# Swapping Residues in a Nanobody Against Lipoprotein Cytochrome c

Target, lipoprotein cytochrome c (one heme-binding site): MRGLAPVAACMALALAAGCSGGSGAGGGELFATHCAGCHPQGGNTVHPEKTLARARREANGIRTVRDVAAYIRNPGPGMPAFGEAMIPPADALKIGEYVVASFP

Starting nanobody, numbered sequentially from its first residue: QVQLQESGGGLVQAGSSLRLACAATGSTSLLNNNGWYRQAPGKQRGMVAIIGVTFPDIYADSVKGRFTISRDNAKNTVYLQMNSLKPEDTATYYCHAIQIVFNAGQLSIIIYWGQGTQVTVSS

Folding the sequences together gives this model.
Amino acid sequence: MRGLAPVAACMALALAAGCSGGSGAGGGELFATHCAGCHPQGGNTVHPEKTLARARREANGIRTVRDVAAYIRNPGPGMPAFGEAMIPPADALKIGEYVVASFP
Amino acid sequence: QVQLQESGGGLVQAGSSLRLACAATGSTSLLNNNGWYRQAPGKQRGMVAIIGVTFPDIYADSVKGRFTISRDNAKNTVYLQMNSLKPEDTATYYCHAIQIVFNAGQLSIIIYWGQGTQVTVSS
């Protein structure tokens, strides 16, 4: 039975070595790469009222790190959806951490 | 150091076309999130079009199907082709870009705006 033990090791190795399609970068670098073009300094160049400020996020139900990570998968009009191939789940959480920490 | 210079604006009749250009000088690196924005008197600056790096190009609803953004990397220039112009397209058009700088373990984002070029569409 090779599956579970090698799969667990393979999954750990694949996430770290083979499937590190995420950058290994911190949340700030990921935000700069994917988000800052439209959200410079936490604003919004597309919809100026829809900033990343905590009050604005929470008014739209975006409160937690996980809320941010989920939102980028299926955002509102004017923001592109970011699939897992583009932003892997681990990187989405790092972006969420950065947003929650940087725009209180 | 980096400068964005818009050109190609002017006064035209409704239904006409114009092509705006935004030349980036002072850098050999490609800038990120190149885009066109516009501002009419008394209004907020609004997005017109953005060339996506990690996503498809984005257009404001009011210009979809009429405007096309493109880039010529050899000339370090971003274009906005504006067809079927309407009086409500009258505005100052601004080029926008960011530069991502990683220096000594610190990440910086530098924001560039052009000076603007006037587009006036008469009925």

Every structure and every binding effect described here is a computed prediction, not a measurement.

## Round 1: I58V

This swap, in CDR2 of the binder, ranks worse than the starting design, which stays the best design so far. I58 rests against the target's P80. With V58 the model no longer settles on a placement, so there are no new contacts to read. Valine is slightly smaller than isoleucine, and the lost bulk may weaken the grip on P80.

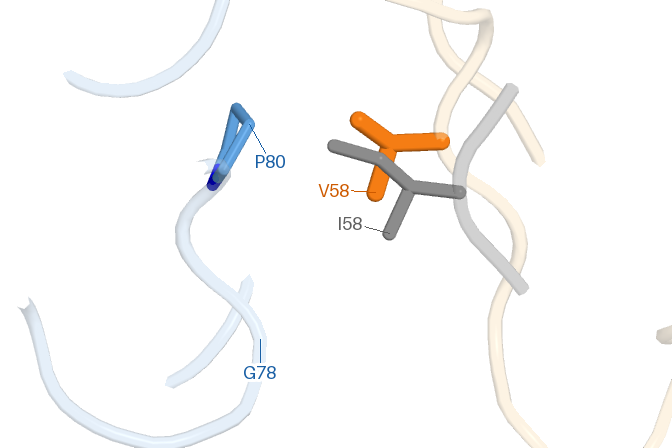
Binder swap I58V near target residues G78 and P80, with the old side chain in gray, the new one in orange and the target in blue. Throughout, dashed lines are the polar contacts of just the one model drawn; the description keeps to bonds found in a majority of the models.

## Round 2: P56L + I98V

Together these swaps are predicted to bind worse, and the starting design is kept. P56, in CDR2, has no steady contact with the target; I98, in CDR3, sits against the target's A36. The model finds no reliable placement for the double variant. Nothing here separates the two swaps, so neither can be blamed alone.

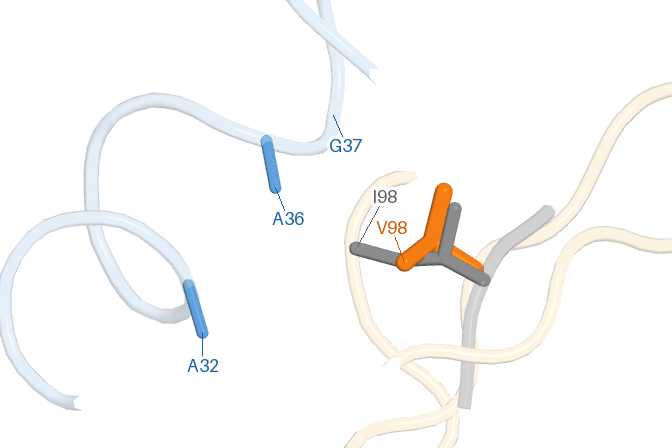
Binder swap I98V, laid onto the earlier design's pose, near target residues A32, A36 and G37.

## Round 3: I58Y + I111E

This pair is predicted to bind better and becomes the best design so far. At position 58 in CDR2, isoleucine touches only the target's P80. Y58 keeps that contact, adds G78 and M79, and its side chain hydrogen-bonds to the backbone of both. In CDR3, E111 touches the target's P40 just as I111 did. The larger, partly polar tyrosine probably helps, but the swaps came together and the credit stays shared.

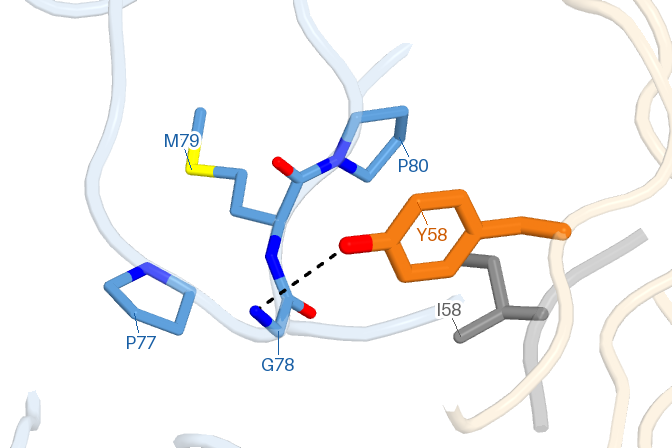
Binder swap I58Y near target residues P77, G78, M79 and P80.

## Round 4: I109V + E111G

By the model, this CDR3 pair is much less likely to bind, so the Y58, E111 design carries on. Before the swaps, I109 lies against the target's A32, A36 and P40, and its backbone hydrogen-bonds to Q41; E111 touches P40. Afterwards no placement is trustworthy. Both swaps remove side-chain bulk, which may loosen the loop's hold around P40, though the share of each is unknown.

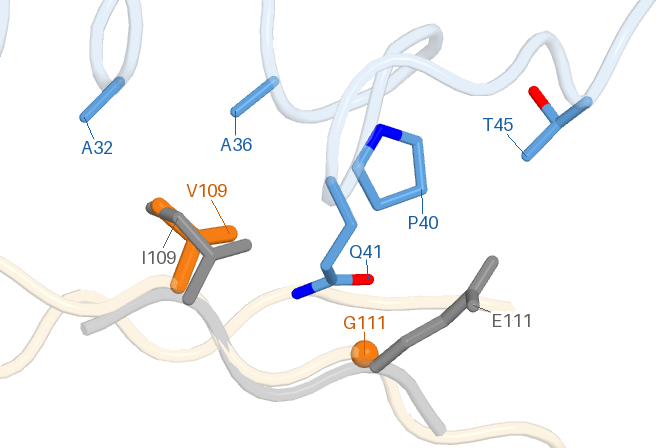
Binder swaps I109V and E111G near target residues A32, A36, P40, Q41 and T45.

## Round 5: I100V

This one is predicted to be harmless: it ranks level with the best design so far, which is therefore not replaced. I100, in CDR3, rests against the target's A32, and V100 does the same. Both side chains are greasy and similar in size, which probably explains the tie.

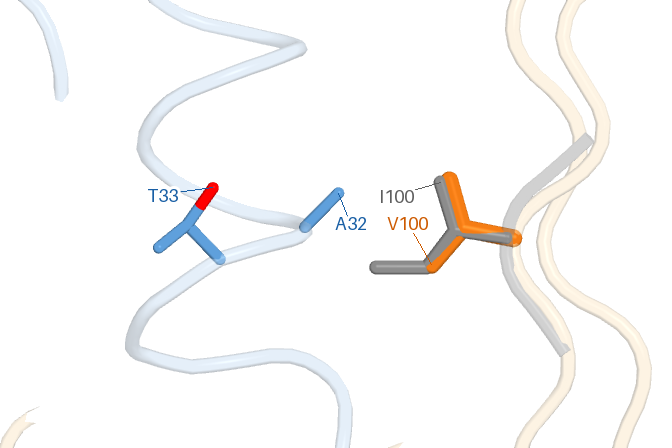
Binder swap I100V near target residues A32 and T33.

## Round 6: F55G + I98V

The double variant ranks far worse, and the best design so far is unchanged. F55, in CDR2, fits against the target's P80, F82 and M86, while I98, in CDR3, meets A36 and G37. Neither new residue gets a dependable placement. Glycine has no side chain to replace the phenylalanine ring, a likely source of trouble, but this round alone cannot clear I98V.

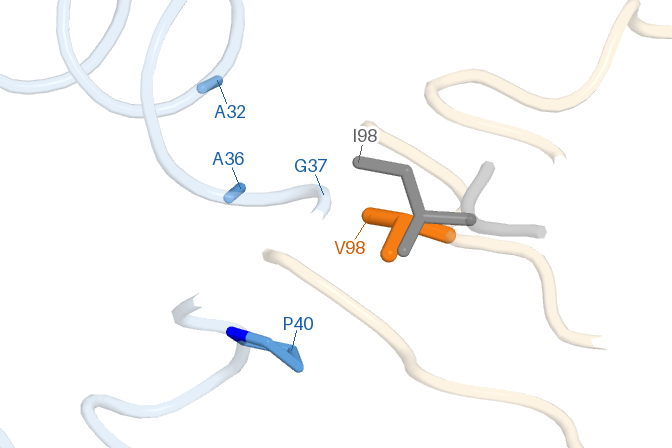
Binder swap I98V near target residues A32, A36, G37 and P40.

## Round 7: P56L + E111Y

Again the prediction is for much worse binding, and the pair is dropped. P56 only grazes the target's M86, whereas E111 leans on P40. The model cannot place the variant with confidence. Tyrosine is bulkier than glutamate and carries no charge, so it may not suit this spot, but the leucine changed at the same time and could also be at fault.

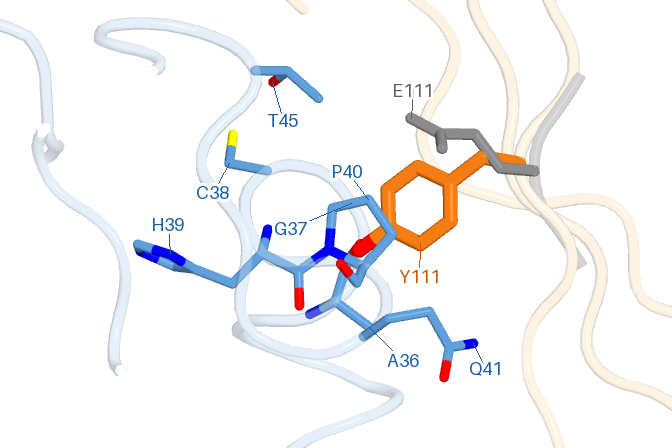
Binder swap E111Y, laid onto the earlier design's pose, near target residues A36, G37, C38, H39, P40, Q41 and T45.

## Round 8: N33H + L107V

These swaps leave the predicted ranking about where it was, and the best design so far stays in place. In CDR1, N33 touches the target's G37; H33 keeps that contact and its side chain hydrogen-bonds to the backbone of the target's A32 and T33. In CDR3, L107 touches E29 and A32, while the shorter V107 touches G28 and E29. Nearby, I98 trades G37 for P40, I109 gains F31, and Y58 loses M79. Gains and losses may cancel, but the contacts don't show which swap does what.

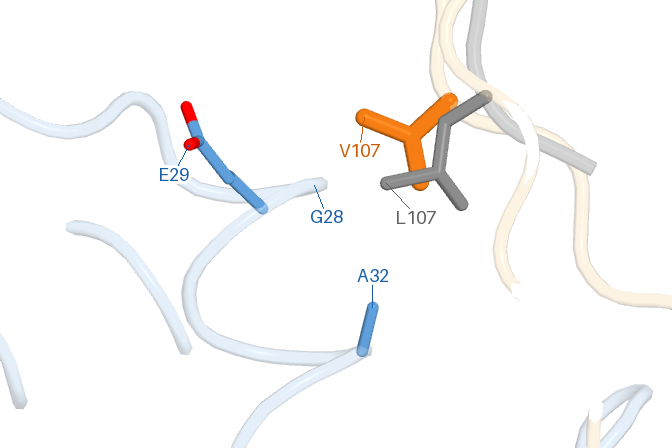
Binder swap L107V near target residues G28, E29 and A32.

## Round 9: I98M

Alone, this CDR3 swap is predicted to be very harmful, and it is not kept. I98 nestles against the target's A36 and G37; for M98 the model offers no firm placement. Methionine is greasy too, so lost polarity or charge cannot be the cause. Its longer, more flexible side chain may simply fit this spot poorly.

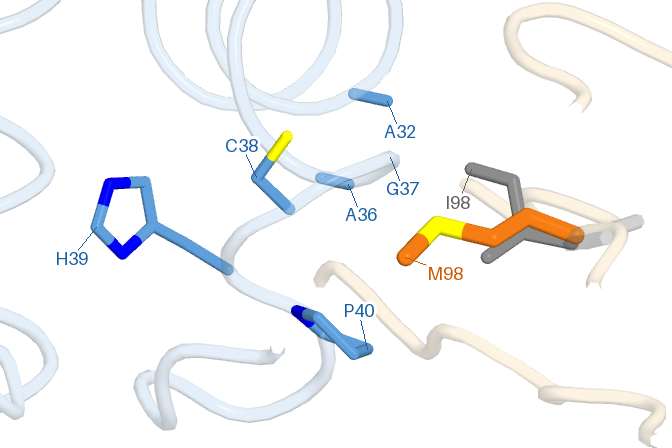
Binder swap I98M, laid onto the earlier design's pose, near target residues A32, A36, G37, C38, H39 and P40.

## Round 10: F55G

On its own, F55G ranks far worse, and F55 remains. This isolates what Round 6 could not: losing the CDR2 phenylalanine is enough for a large predicted drop. The ring's contacts with the target's P80, F82 and M86 have no substitute in glycine, and the placement becomes unreliable. Missing hydrophobic bulk is the likely reason.

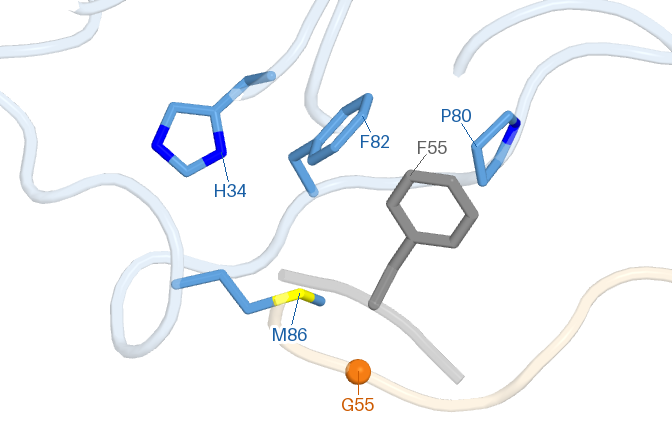
Binder swap F55G near target residues H34, P80, F82 and M86.

## Round 11: F55S + E111N

The model rates this pair much less likely to bind, and the best design so far holds. Serine is small and polar where F55 offers the target's P80, F82 and M86 a large greasy surface. Asparagine removes the charge of E111, which touches P40. No confident placement results. The loss at position 55 probably matters, given Round 10, while the part played by N111 is unresolved.

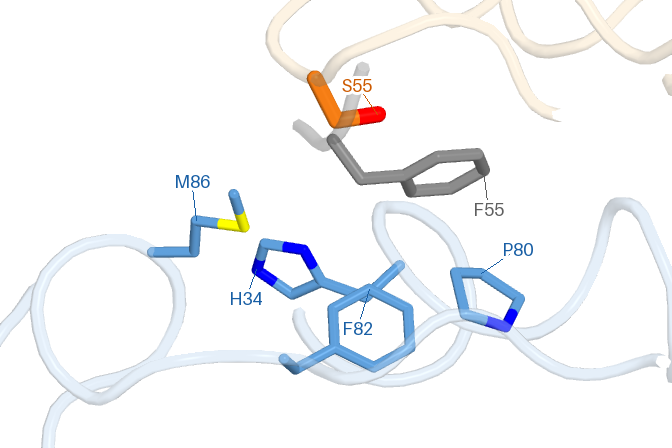
Binder swap F55S, laid onto the earlier design's pose, near target residues H34, P80, F82 and M86.

## Round 12: I98V + I109T

This CDR3 pair is predicted to be helpful and becomes the best design so far, now carrying Y58, E111, V98 and T109. V98 keeps the target's G37 and exchanges A36 for P40. T109 gives up A32 and A36 but keeps P40 and the backbone hydrogen bond to Q41, and its side chain adds a hydrogen bond to Q41's backbone. Elsewhere, H96 gains T45, I100 gains A36 and F102 gains G28, while L107 loses E29. Threonine's added polar contact may help, though the two swaps cannot be told apart.

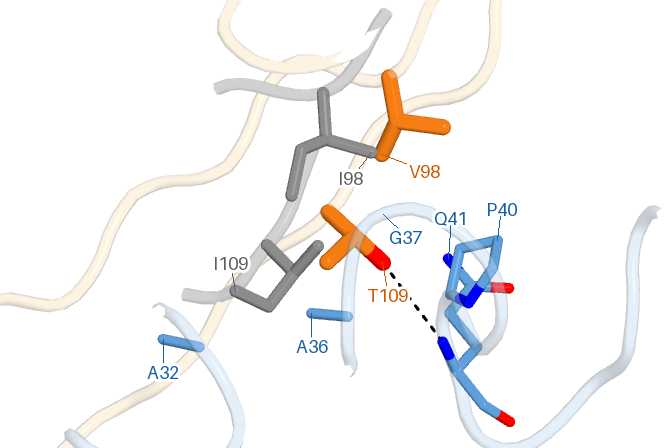
Binder swaps I98V and I109T near target residues A32, A36, G37, P40 and Q41.

## Round 13: Y58L

There is little to choose between this variant and the best design so far, so Y58 stays. L58 retains only the contact with the target's P80, losing G78, M79 and both hydrogen bonds to their backbone. That the ranking barely moves suggests that greasy contact with P80 does much of the work here, and that the tyrosine's polar contacts are less decisive than they look.

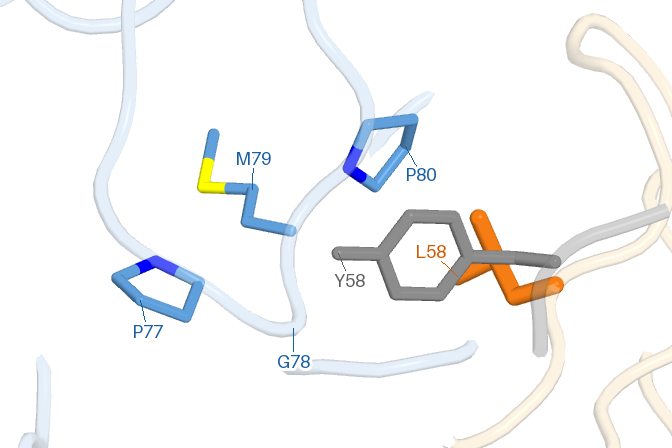
Binder swap Y58L near target residues P77, G78, M79 and P80.

## Round 14: V98T + L107M

Both swaps lie in CDR3, and together they rank worse, so neither is carried forward. T98 stays on the target's G37 and hydrogen-bonds to its backbone, but loses P40. M107 keeps F31 and A36, and swaps A32 for Y98 of the target. Meanwhile F102 lets go of G28 and E29. The added hydrogen bond evidently does not make up for the rest, and the blame cannot be divided.

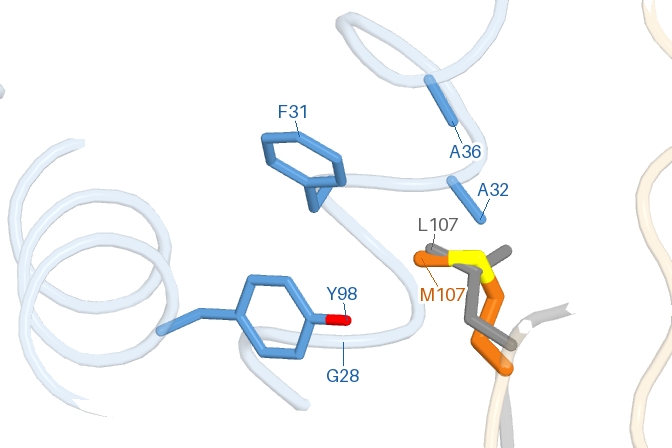
Binder swap L107M near target residues G28, F31, A32, A36 and Y98.

## Round 15: F102R

This swap is predicted to bind far worse, and F102 is retained. In CDR3, F102 lies against the target's G28, E29 and A32. R102 forms a salt bridge with E29 but loses the contacts with G28 and A32. Around it, V98 loses P40, I100 loses A36, and L107 exchanges F31 for E29. One pairing of opposite charges seems a poor trade for the hydrophobic contact lost.

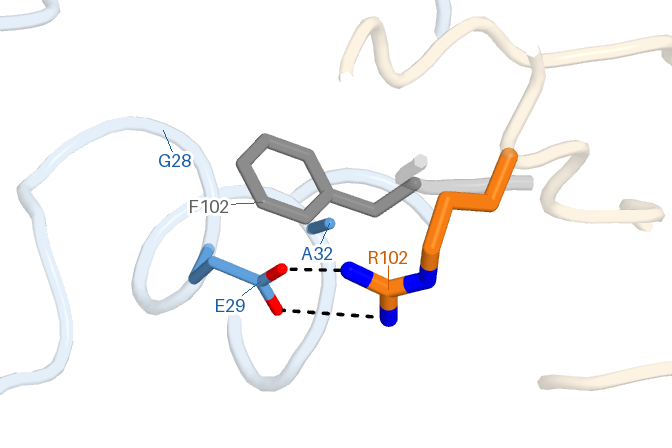
Binder swap F102R near target residues G28, E29 and A32.

## Round 16: Y58D

Aspartate at this CDR2 position is predicted to be harmful, and the best design so far keeps its tyrosine. Where Y58 touches the target's G78, M79 and P80 and hydrogen-bonds to the backbone of the first two, D58 makes only slight contact with G78. L107 also loses A36. A small, charged side chain probably cannot replace the lost contact with P80.

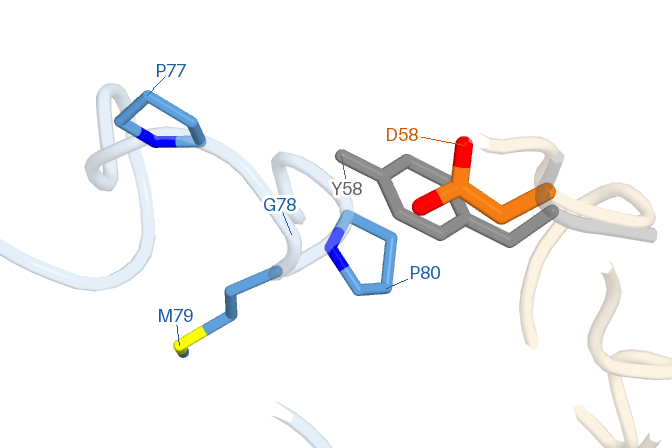
Binder swap Y58D near target residues P77, G78, M79 and P80.

## Round 17: Y58D + E111Y

With E111Y added, the variant ranks far worse, a heavier drop than Y58D gives alone in the same design. The pair is set aside. Y58's contacts with the target's G78, M79 and P80, and E111's with P40, give way to an uncertain placement. The comparison suggests that Y111 does harm of its own, perhaps because of its bulk or missing charge.

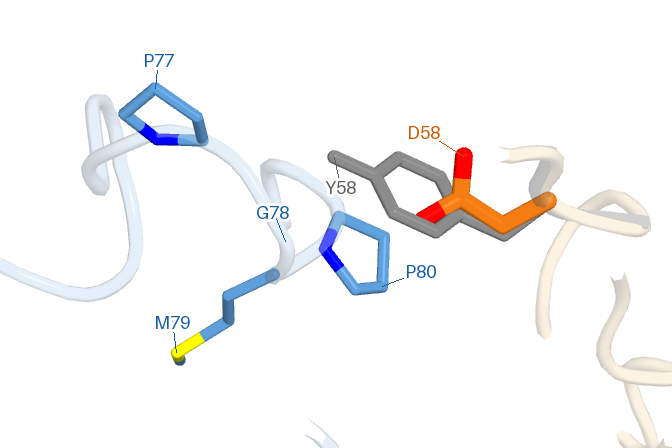
Binder swap Y58D, laid onto the earlier design's pose, near target residues P77, G78, M79 and P80.

## Round 18: N33H

This single CDR1 swap is predicted to bind better and becomes the best design so far. N33 touches the target's G37; H33 does too, and its side chain also hydrogen-bonds to G37's backbone. Y37 gains V46 of the target, while V98 loses P40. The added hydrogen bond and the larger aromatic ring are the likely benefit.

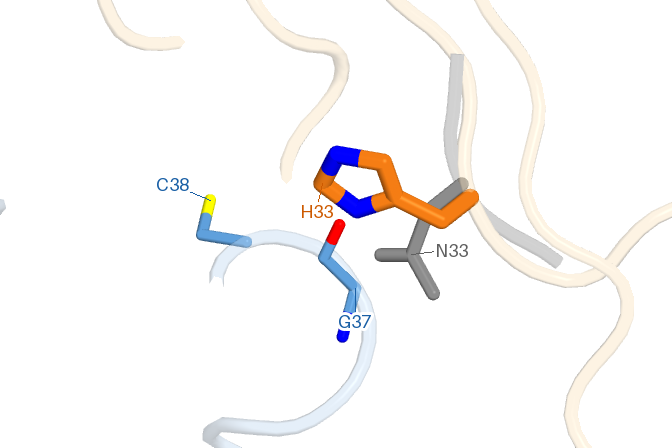
Binder swap N33H near target residues G37 and C38.

## The final design

The best design overall carries N33H, I58Y, I98V, I109T and I111E, and is predicted to bind far better than the starting nanobody.

Final nanobody: QVQLQESGGGLVQAGSSLRLACAATGSTSLLNHNGWYRQAPGKQRGMVAIIGVTFPDYYADSVKGRFTISRDNAKNTVYLQMNSLKPEDTATYYCHAVQIVFNAGQLSTIEYWGQGTQVTVSS

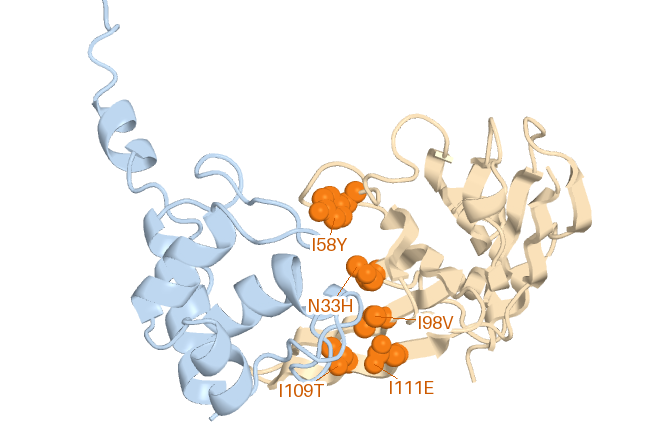
The whole final complex, with the target in pale blue, the binder in pale orange and the side chains that differ from the start as orange spheres.

## What this target wants from a binder

The predictions favor a largely greasy binding surface with a few well-placed polar contacts. F55 is the clearest anchor: it fills the area around the target's P80, F82 and M86, and glycine alone there is very costly. Position 58 favors a sizeable side chain that reaches P80. Tyrosine and leucine rank alike, while aspartate ranks worse, as did valine in place of the original isoleucine.

In CDR3, F102 should stay aromatic rather than become arginine, even with E29 close by. Position 100 accepts isoleucine or valine against A32. Position 98 is sensitive: methionine is very costly, and valine appears in the final design but was only ever tested alongside other swaps. Threonine at 109 is promising for its contacts with P40 and Q41, with the same caution. At 111, glutamate is the safest choice; tyrosine looks harmful, and glycine and asparagine appeared only in failing pairs. Changes to L107 brought no gain, but were never tested alone.

In CDR1, histidine at 33 is favored beside G37. P56L fared badly twice, always with a partner, so its own effect remains open. Above all, the predictions advise against giving up hydrophobic bulk at 55, 58 or 102 for a small or charged side chain.